Review of antibody Fv designs against bacterial ribosome hibernation promoting factor

The target is bacterial ribosome hibernation promoting factor: MKVELTSRHYEVPDRVKKYVNDEVSKLEKIHSKIVNCKVILDKSKEGEMAEINLHVSQKDFVISETSDDIIKSIDLAVAKMERQLKRFKGKRYSNARAINSRENL

The starting Fv, with its heavy chain (HC) and light chain (LC) each numbered sequentially, is: VH: EVQLVQSGAEVKKPGASVKVSCKASGYTFTDNYYHWVRQAPGQGLEWIGYIFPPFDYATYARKFQGRVTMTADTSTSTVYMELSSLRSEDTAVYYCARLKKFGGSYLDYWGQGTLVTVSS VL: DVQVTQSPSSLSASVGDRVTITCRSSQSVRLSNGKDSLSWYLHKPGKAPQLLIYEASNRASGVPDRFSGSGSGTDFTLTISSLQPEDFATYYCQQNKKSPYTFGQGTKVEIK

Predicted structure:
Amino acid sequence: MKVELTSRHYEVPDRVKKYVNDEVSKLEKIHSKIVNCKVILDKSKEGEMAEINLHVSQKDFVISETSDDIIKSIDLAVAKMERQLKRFKGKRYSNARAINSRENL
Amino acid sequence: EVQLVQSGAEVKKPGASVKVSCKASGYTFTDNYYHWVRQAPGQGLEWIGYIFPPFDYATYARKFQGRVTMTADTSTSTVYMELSSLRSEDTAVYYCARLKKFGGSYLDYWGQGTLVTVSS
Amino acid sequence: DVQVTQSPSSLSASVGDRVTITCRSSQSVRLSNGKDSLSWYLHKPGKAPQLLIYEASNRASGVPDRFSGSGSGTDFTLTISSLQPEDFATYYCQQNKKSPYTFGQGTKVEIK
């Protein structure tokens, strides 16, 4: 998976770059056919935004999360992307496991 | 099973520093933010800041900028808060609290508190 | 900073009473995902604060049904439907949208 990181209004520290790469790399464990991942970080007066654009086969997934903290926004975006990838993968691989995912709620 | 255990009470003189520890157990330490909150006698809860232990990333309330430092030791699952240039108004019970990385924005488990007394 | 104001500052009530506490923020605490980042805590002297309500209306694990939260945006309410002896405490709301993550001044609930 190729990861591109860009930023707006924010000079990204090296430890944040490493954190982004480590967190988005976890998405490959869910889906092996990820072609590329683009991450955009933006610090503006409206908030601190992290956007993840994921290209998987023929489908694009775009998640954008804004909070008052860039790290929190990265975490929220990755978590939401993970959930979307799991739903996408689950639809393609088996309804036989649907009974096991029917838990008491 | 989830526990945050803080260091014991401290008595300090004005101008000194204090370093309070908060040891986590029963869960994955690095999947959480650790907030620090204090309560002075007769006062409400006051937010100080938080640390995200991966890479010691911390954010502080402006009131404490320049006097507070938060650090983490992943090998011991412990976070620290150091407050310098202490004054009598820093007398308070200091709490650490956990915010789950993916659980939304709220403090679900709290340490028992550490009384810091600043007196001349 | 987002200011958070609770009302009342204190109240006296009897066991079995319905208690209502309000929390008002100076700006909306609604996140971009549509959830209100407002939580309620119970605090007794000598004990750690305890989470009661998160995201305005969700009860935390182990919190009795008599506690409920409501409201959105800037105006929020904690309700105790039938006050019990153990509910005798100070209650705080907290906004978690924008740093500093401010608490209300607290509401002390006293037994008559």
């Amino acid at each position: 998976m190729k990861v591109e990181l860009t930023s707006r209004h924010y000079e990204v520290p090296d430890r944040v770059k490493k954190y982004v790469n480590d967190e988005v790399s976890k998405l490959e464990k869910i889906h092996s056919k990820i072609v590329n991942c683009k991450v955009i970080l933006d610090k503006s007066k409206e908030g601190e935004m992290a956007e993840i654009n994921l290209h998987v086969s023929q489908k694009d997934f775009v998640i954008s999360e804004t909070s008052d903290d860039i790290i929190k926004s990265i975490d929220l975006a990755v978590a939401k992307m993970e959930r979307q990838l799991k739903r996408f993968k689950g639809k393609r691989y088996s309804n036989a496991r649907a009974i096991n995912s029917r838990e008491n709620l | 099973e989830v526990q945050l255990v803080q260091s014991g009470a401290e008595v300090k003189k004005p101008g000194a520093s204090v370093k309070v520890s908060c040891k986590a157990s029963g869960y994955t330490f690095t999947d959480n933010y650790y907030h620090w909150v204090r309560q002075a006698p007769g006062q409400g809860l006051e937010w100080i800041g938080y640390i995200f232990p991966p890479f010691d990333y911390a954010t502080y309330a402006r009131k404490f900028q320049g006097r507070v430092t938060m650090t983490a030791d992943t090998s011991t699952s412990t976070v620290y808060m150091e407050l310098s240039s202490l004054r009598s108004e820093d007398t308070a019970v200091y709490y650490c609290a956990r915010l789950k990385k993916f659980g939304g924005s709220y403090l679900d488990y709290w340490g028992q508190g550490t009384l810091v007394t600043v007196s001349s | 900073d987002v200011q958070v104001t609770q009302s009342p500052s204190s109240l006296s009530a009897s066991v079995g009473d319905r208690v209502t506490i309000t929390c008002r923020s100076s700006q909306s605490v609604r996140l971009s995902n549509g959830k209100d980042s407002l939580s309620w805590y119970l605090h007794k002297p000598g004990k750690a604060p305890q989470l009661l309500i998160y995201e305005a209306s969700n009860r935390a694990s182990g919190v009795p049904d008599r506690f409920s939260g409501s409201g959105s945006g800037t105006d929020f309410t904690l309700t105790i439907s039938s006050l019990q002896p153990e509910d005798f405490a100070t209650y705080y709301c907290q906004q978690n949208k924008k740093s500093p993550y401010t608490f209300g001044q607290g509401t002390k609930v006293e037994i008559k």

Every structure and binding outcome here comes from prediction, and none has been measured.

The first design is HC Tyr57Arg/Ser105Lys, which puts positive charges into CDR-H2 and CDR-H3. The starting Fv, which serves as the reference, cannot be placed reliably on the target, so neither old residue has known contacts. Against the reference, this design loses on predicted affinity. Its own placement is also uncertain, and the loss cannot be traced to a contact or to either edit alone.

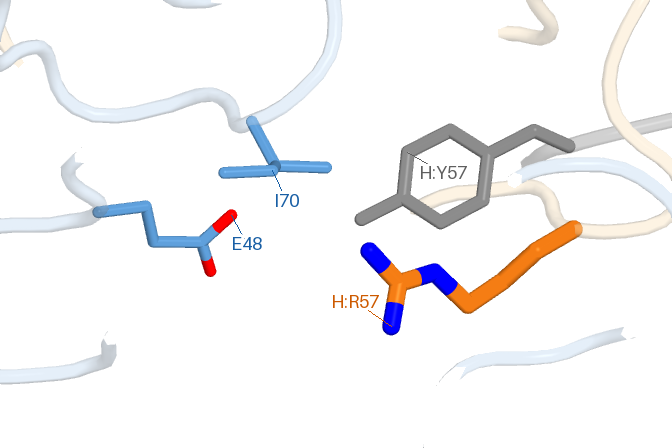
HC Tyr57Arg is shown near target Glu48 and Ile70, with the old binder laid onto the new pose, the old side chain gray, the new one orange and target residues blue. Each close-up shows one of several predicted models, with close polar atoms joined by dashes; the text counts only contacts that most of the models share.

LC Asn96Glu replaces a neutral amide in CDR-L3, whose partners are unknown, with a longer acidic side chain. Against the target, the design is predicted to perform worse than the reference. No dependable binding mode emerges to explain why, and Asn96 stays.

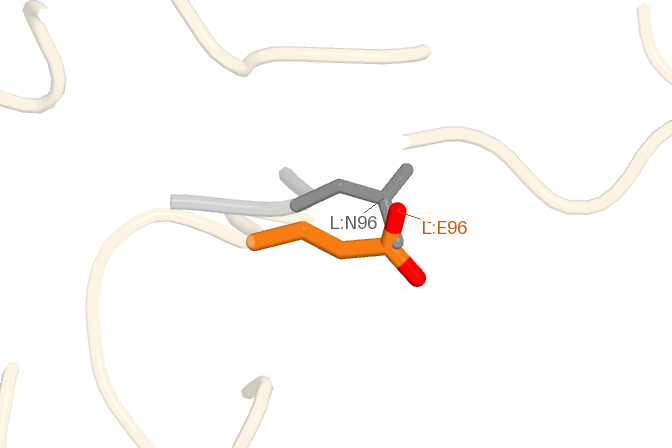
LC Asn96Glu is shown with no target residue close enough to draw.

LC Ser32His exchanges a small hydroxyl side chain in CDR-L1, again without assignable contacts, for an imidazole ring. With this edit, the Fv is expected to bind less tightly. Its position on the target remains unresolved, so the cause is unclear and the start remains the reference.

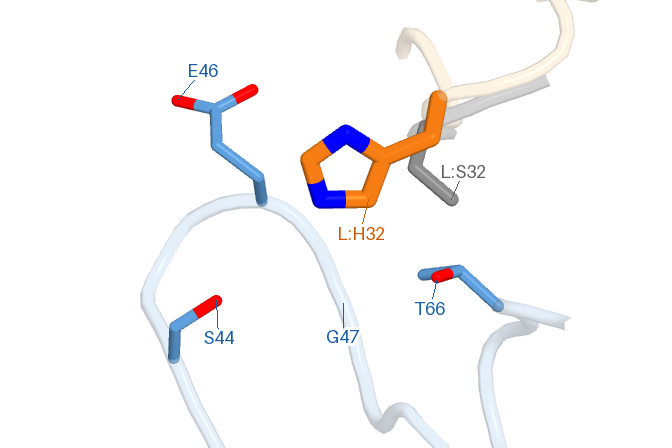
LC Ser32His is shown near target Ser44, Glu46, Gly47 and Thr66, with the old binder laid onto the new pose.

HC Gly104His adds a side chain at a CDR-H3 glycine that has no established contacts. By the model's reckoning, the design is a stronger binder than the reference. The Fv now has a defined placement, although His104 makes no consistent contact with the target. Direct interactions therefore do not explain the gain; one possibility is that replacing a flexible glycine narrows the range of shapes the loop adopts. This design becomes the reference.

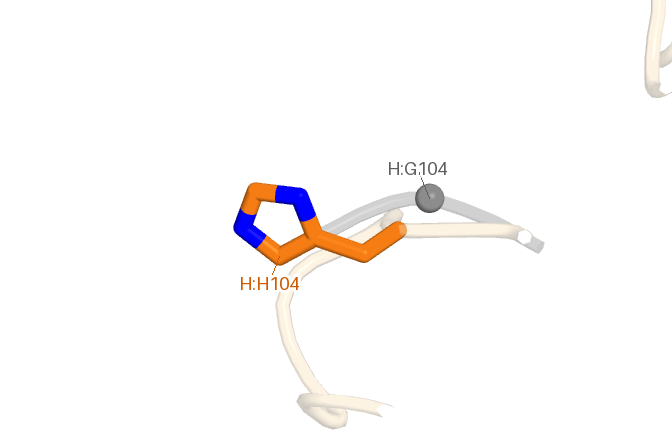
HC Gly104His is shown with no target residue within drawing range.

HC Phe52Leu/Phe102Ala removes two aromatic rings. Phe52 in CDR-H2 rests against target Tyr19 and Ile71, while Phe102 in CDR-H3 only grazes target Ala79. The design wins on predicted affinity against the reference. Leu52 keeps the packing on target Tyr19, Ala102 lightly touches target Ala79 and Arg83, and the HC Asp56 backbone gains a hydrogen bond to target Arg15. Smaller side chains may let the loops settle against the target helices, though the two edits are not tested separately. Both are carried forward.

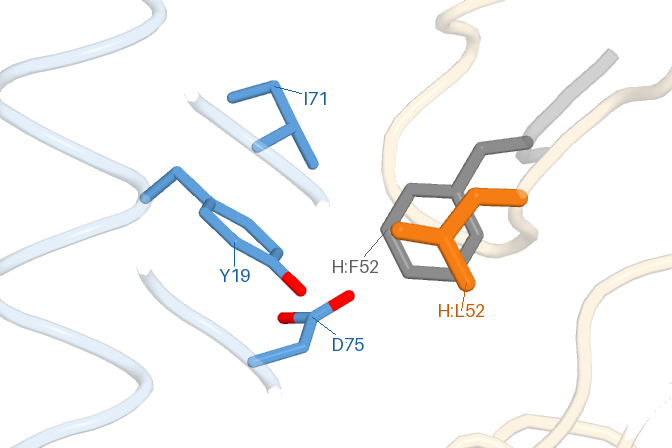
HC Phe52Leu is shown with target Tyr19, Ile71 and Asp75.

HC Ala102Ser adds a hydroxyl to the alanine that brushes target Ala79 and Arg83. The design is predicted to perform on par with the reference. Serine makes the same marginal contacts, suggesting that either small residue suits this spot. The hydrogen bond from the HC Asp56 backbone to target Arg15 disappears at no evident cost, so it is unlikely to explain the preceding gain by itself. The reference keeps Ala102.

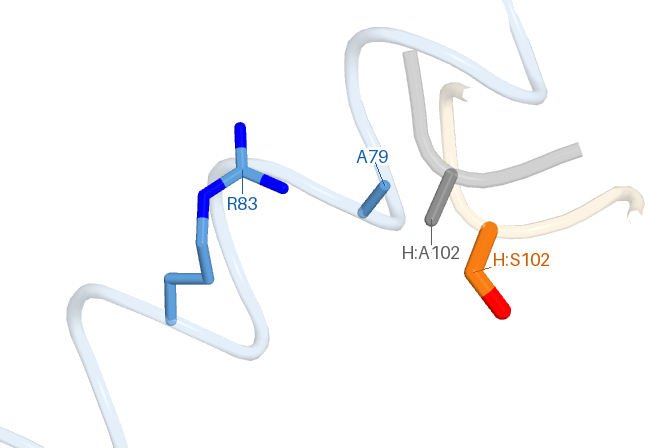
HC Ala102Ser is shown with target Ala79 and Arg83.

HC Asn32Tyr places an aromatic ring at a CDR-H1 position that has no lasting contact with the target. With this edit, the Fv is expected to bind about as tightly as before. The tyrosine also finds no steady partner. Elsewhere, HC Phe55 gains packing on target Val16, and target Lys72 trades a hydrogen bond with the LC Asn96 backbone for one with LC Tyr101. These shifts appear to amount to little, and the edit is not kept.

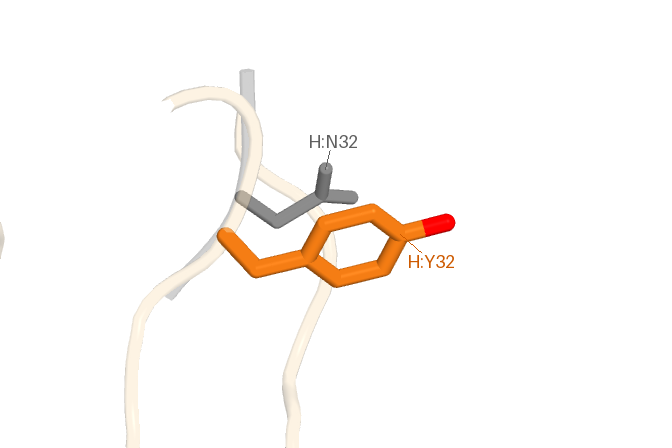
HC Asn32Tyr is shown with no target residue near enough to include.

LC Tyr101Phe removes the hydroxyl from a CDR-L3 tyrosine that both hydrogen bonds to and packs against target Asp68. The model makes this design a far weaker binder than the reference. Phenylalanine only skims target Asp68 and Lys72. LC Lys98 picks up packing on that aspartate, while the HC Asp56 backbone loses its bond to target Arg15. Since the hydroxyl is the only chemical difference, it probably helps seat the ring among charged residues, where a purely nonpolar ring has little to offer. Tyr101 stays.

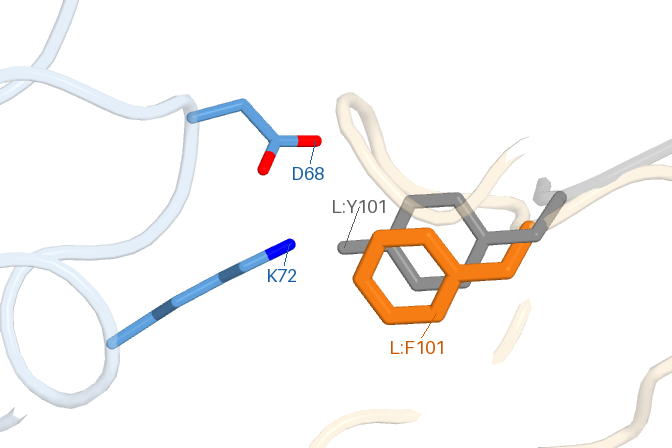
LC Tyr101Phe is shown with target Asp68 and Lys72.

HC Phe55Ile/Gly103Ser changes both CDR-H2 and CDR-H3. Phe55 lies against target Arg15, Tyr19 and Ile71, and Gly103 just reaches target Leu76. Against the reference, the design wins on predicted affinity by a wide margin. Ile55 packs against target Tyr19 and Ile71, and its backbone hydrogen bonds to target Arg15, while Ser103 still only grazes target Leu76. HC His104 now packs against target Lys72 and Asp75 and hydrogen bonds to the latter, although HC Tyr50 loses a hydrogen bond to target Asp69. The compact isoleucine may allow a closer fit, or the serine may steady the loop and present its histidine neighbour. Neither edit can be credited alone, and both enter the reference.

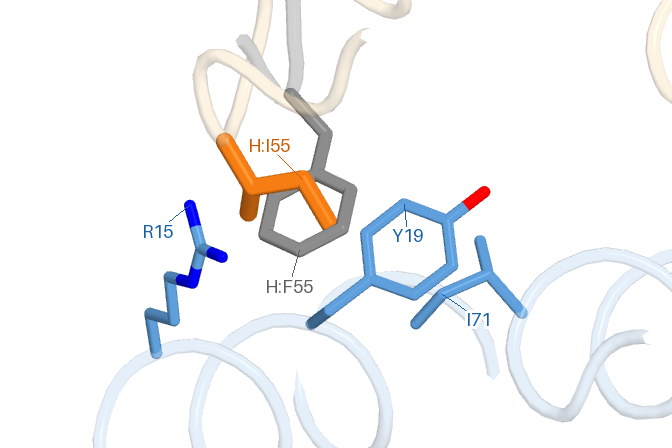
HC Phe55Ile is shown with target Arg15, Tyr19 and Ile71.

LC Ser37Tyr enlarges a CDR-L1 residue that makes no regular contact with the target. The design is predicted to perform better than the reference. Tyr37 lightly touches target Leu76, and LC Tyr101 gains a hydrogen bond to target Lys72. Meanwhile, LC Ser32 and the LC Asn33 backbone lose hydrogen bonds to target Glu65, and that serine stops packing on target Thr66. The ring may fill space beside the helix and shift how the light chain sits, but this mixed exchange of contacts does not fully explain the gain. The edit is carried forward.

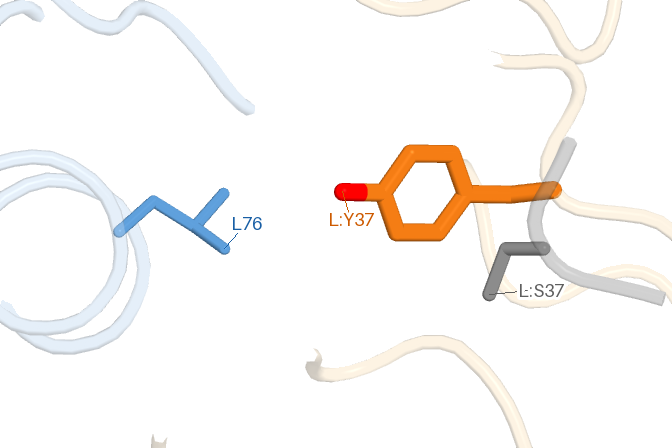
LC Ser37Tyr is shown with target Leu76.

HC Tyr50His/His104Asp alters a CDR-H2 tyrosine that grazes target Asp69, together with the histidine that packs against target Lys72, Asp75 and Leu76 and hydrogen bonds to that Asp75. With these edits, the Fv is expected to bind less tightly. His50 has no stable contact, and Asp104 retains only a light touch on target Leu76. Hydrogen bonds from LC Ser32 to the target Thr66 backbone and from LC Tyr101 to target Lys72 also go. Replacing a well-packed ring with a negative charge near target Asp75 is a plausible cause, although the edit at HC position 50 may contribute. Neither is kept.

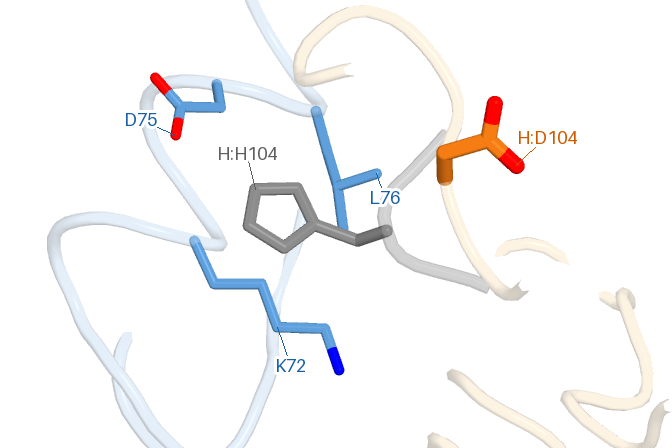
HC His104Asp is shown with target Lys72, Asp75 and Leu76.

LC Lys97Tyr changes a CDR-L3 residue whose backbone hydrogen bonds to target Lys72. By the model's reckoning, the design is about as good a binder as the reference. Tyrosine preserves the bond, as is reasonable for an interaction made by the main chain. LC Ser32 loses its bond to the target Thr66 backbone without an apparent net penalty. The reference is unchanged.

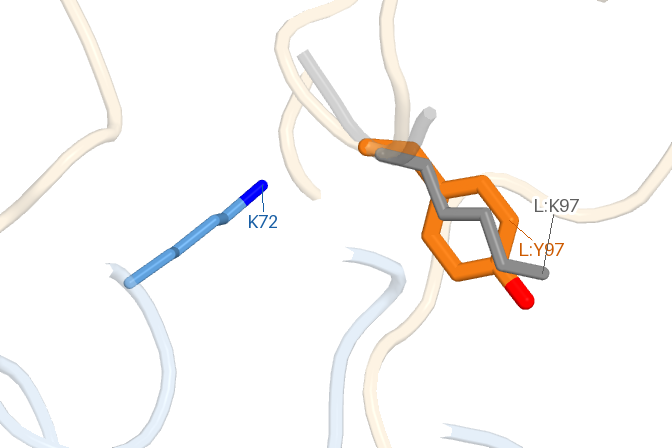
LC Lys97Tyr is shown with target Lys72.

LC Lys97Gly/Ser99Asn edits two CDR-L3 residues that use their backbones to bond to target Lys72 and Asp68, respectively. The design roughly ties with the reference on predicted affinity. Asn99 keeps its backbone bond, whereas Gly97 loses its own and only brushes target Asp68 and Lys72. LC Lys98 no longer packs on target Asp68, and HC Tyr50 regains a hydrogen bond to target Asp69. The changes may offset one another, and neither original side chain seems essential. The edits are not adopted.

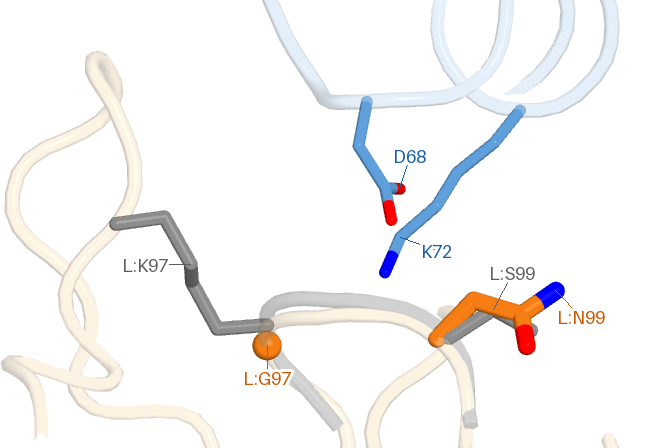
LC Lys97Gly/Ser99Asn is shown with target Asp68 and Lys72.

HC Lys101Arg/LC Asn96Leu changes the third CDR of each chain. HC Lys101 hydrogen bonds to target Tyr19, forms a salt bridge with target Glu23 and packs on target Asp75, while lying near the like charge of target Lys26. LC Asn96 bonds to target Lys72 through its backbone. The design is predicted to perform on par with the reference. Arginine keeps the lysine's contacts and adds packing on target Tyr19 and a salt bridge with target Asp75, and leucine preserves the backbone bond. The added contacts bring no clear benefit, perhaps because burying charges has a cost or because the edits cancel. Both are set aside.

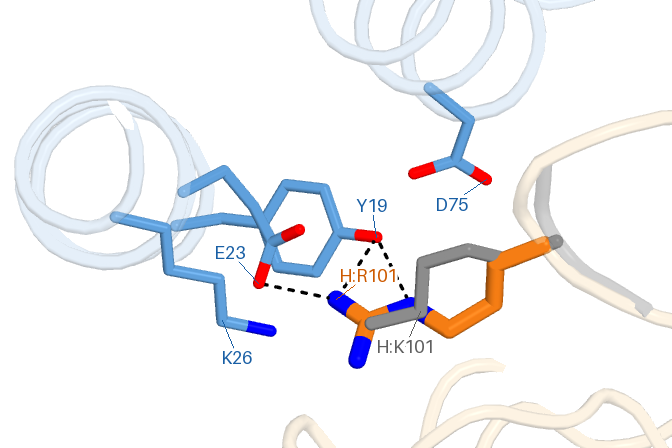
HC Lys101Arg is shown with target Tyr19, Glu23, Lys26 and Asp75.

HC Tyr50Asn/LC Leu31Glu replaces two lightly engaged residues. HC Tyr50 skims target Asp69, and LC Leu31 in CDR-L1 skims target Thr66, Ser67, Lys72 and Leu76. With this pair, the Fv is expected to bind about as tightly as the reference. Asn50 makes no steady contact. Glu31 packs on target Ser67 and forms a salt bridge with target Lys72, but also sits near the negative charge of target Asp68. That aspartate gains a salt bridge with LC Lys97 and loses its bond to the LC Ser99 backbone, and LC Tyr101 loses its bond to target Lys72. Attraction and repulsion may balance on this patch of mixed charge. The reference stands.

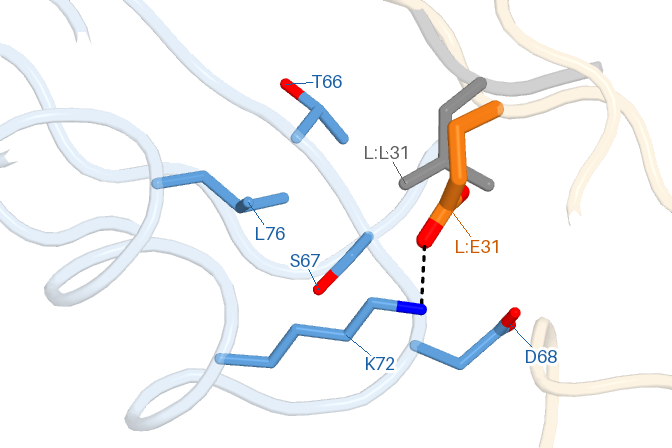
LC Leu31Glu is shown with target Thr66, Ser67, Asp68, Lys72 and Leu76.

HC Lys101Tyr/LC Ser32Met replaces the lysine that engages target Tyr19, Glu23 and Asp75 near target Lys26, along with the serine that hydrogen bonds to the target Thr66 backbone. The model rates the design a weaker binder than the reference. HC Tyr101 keeps only the packing on target Asp75, LC Met32 packs on target Thr66 without the hydrogen bond, and HC Tyr33 gains packing on target Asp75. The added packing and the removal of a like-charge pairing apparently fail to repay the lost salt bridge and hydrogen bonds, though each edit's share is unknown. Neither is kept.

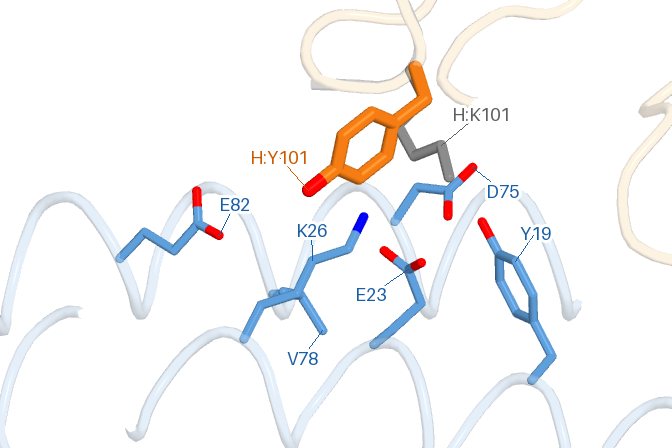
HC Lys101Tyr is shown with target Tyr19, Glu23, Lys26, Asp75, Val78 and Glu82.

The best design overall carries HC Phe52Leu/Phe55Ile/Phe102Ala/Gly103Ser/Gly104His and LC Ser37Tyr. It has a confidently modelled interface and is predicted to bind far better than the start. Its sequence is: VH: EVQLVQSGAEVKKPGASVKVSCKASGYTFTDNYYHWVRQAPGQGLEWIGYILPPIDYATYARKFQGRVTMTADTSTSTVYMELSSLRSEDTAVYYCARLKKASHSYLDYWGQGTLVTVSS VL: DVQVTQSPSSLSASVGDRVTITCRSSQSVRLSNGKDYLSWYLHKPGKAPQLLIYEASNRASGVPDRFSGSGSGTDFTLTISSLQPEDFATYYCQQNKKSPYTFGQGTKVEIK

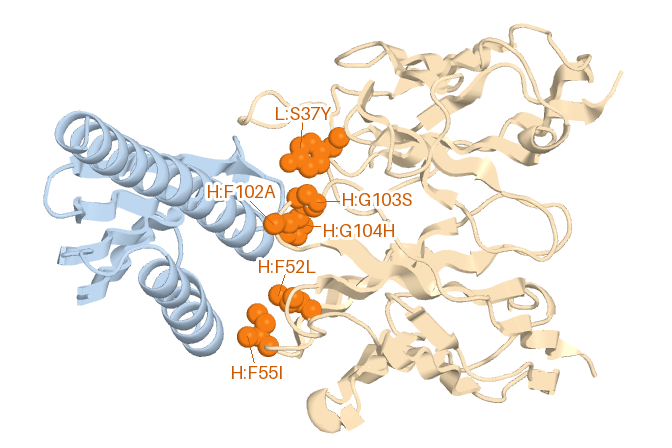
The whole final complex is shown with the target pale blue, the binder pale orange and the side chains that differ from the start as orange spheres.

The predictions favor a binder that covers the target's helical surface around Tyr19, Ile71, Lys72 and Asp75 and reaches its acidic loop at Asp68 and Asp69. In CDR-H2, they favor medium aliphatic side chains at HC 52 and 55 against target Tyr19, with HC Tyr57 bonding to target Asp69 and packing on target Ile71. In CDR-H3, they favor lysine or arginine at HC 101 facing target Glu23, small residues at HC 102 and 103, and histidine at HC 104 against target Asp75. HC Tyr33 also bonds to that aspartate and HC Asp31 pairs with target Lys26, though neither binder residue is varied here.

On the light chain, the predictions favor tyrosine at LC 37 and especially at LC 101. LC 96, 97 and 99 meet target Lys72 and Asp68 through their backbones and tolerate several replacements, although glutamate at LC 96 fares worse in the starting Fv, as does histidine at LC 32. The clearest thing to avoid is losing the LC Tyr101 hydroxyl. With less certainty, because the evidence comes from paired edits, the predictions disfavor phenylalanine at HC 52, 55 and 102, an acid at HC 104, and trading the polar contacts of HC Lys101 and LC Ser32 for packing alone.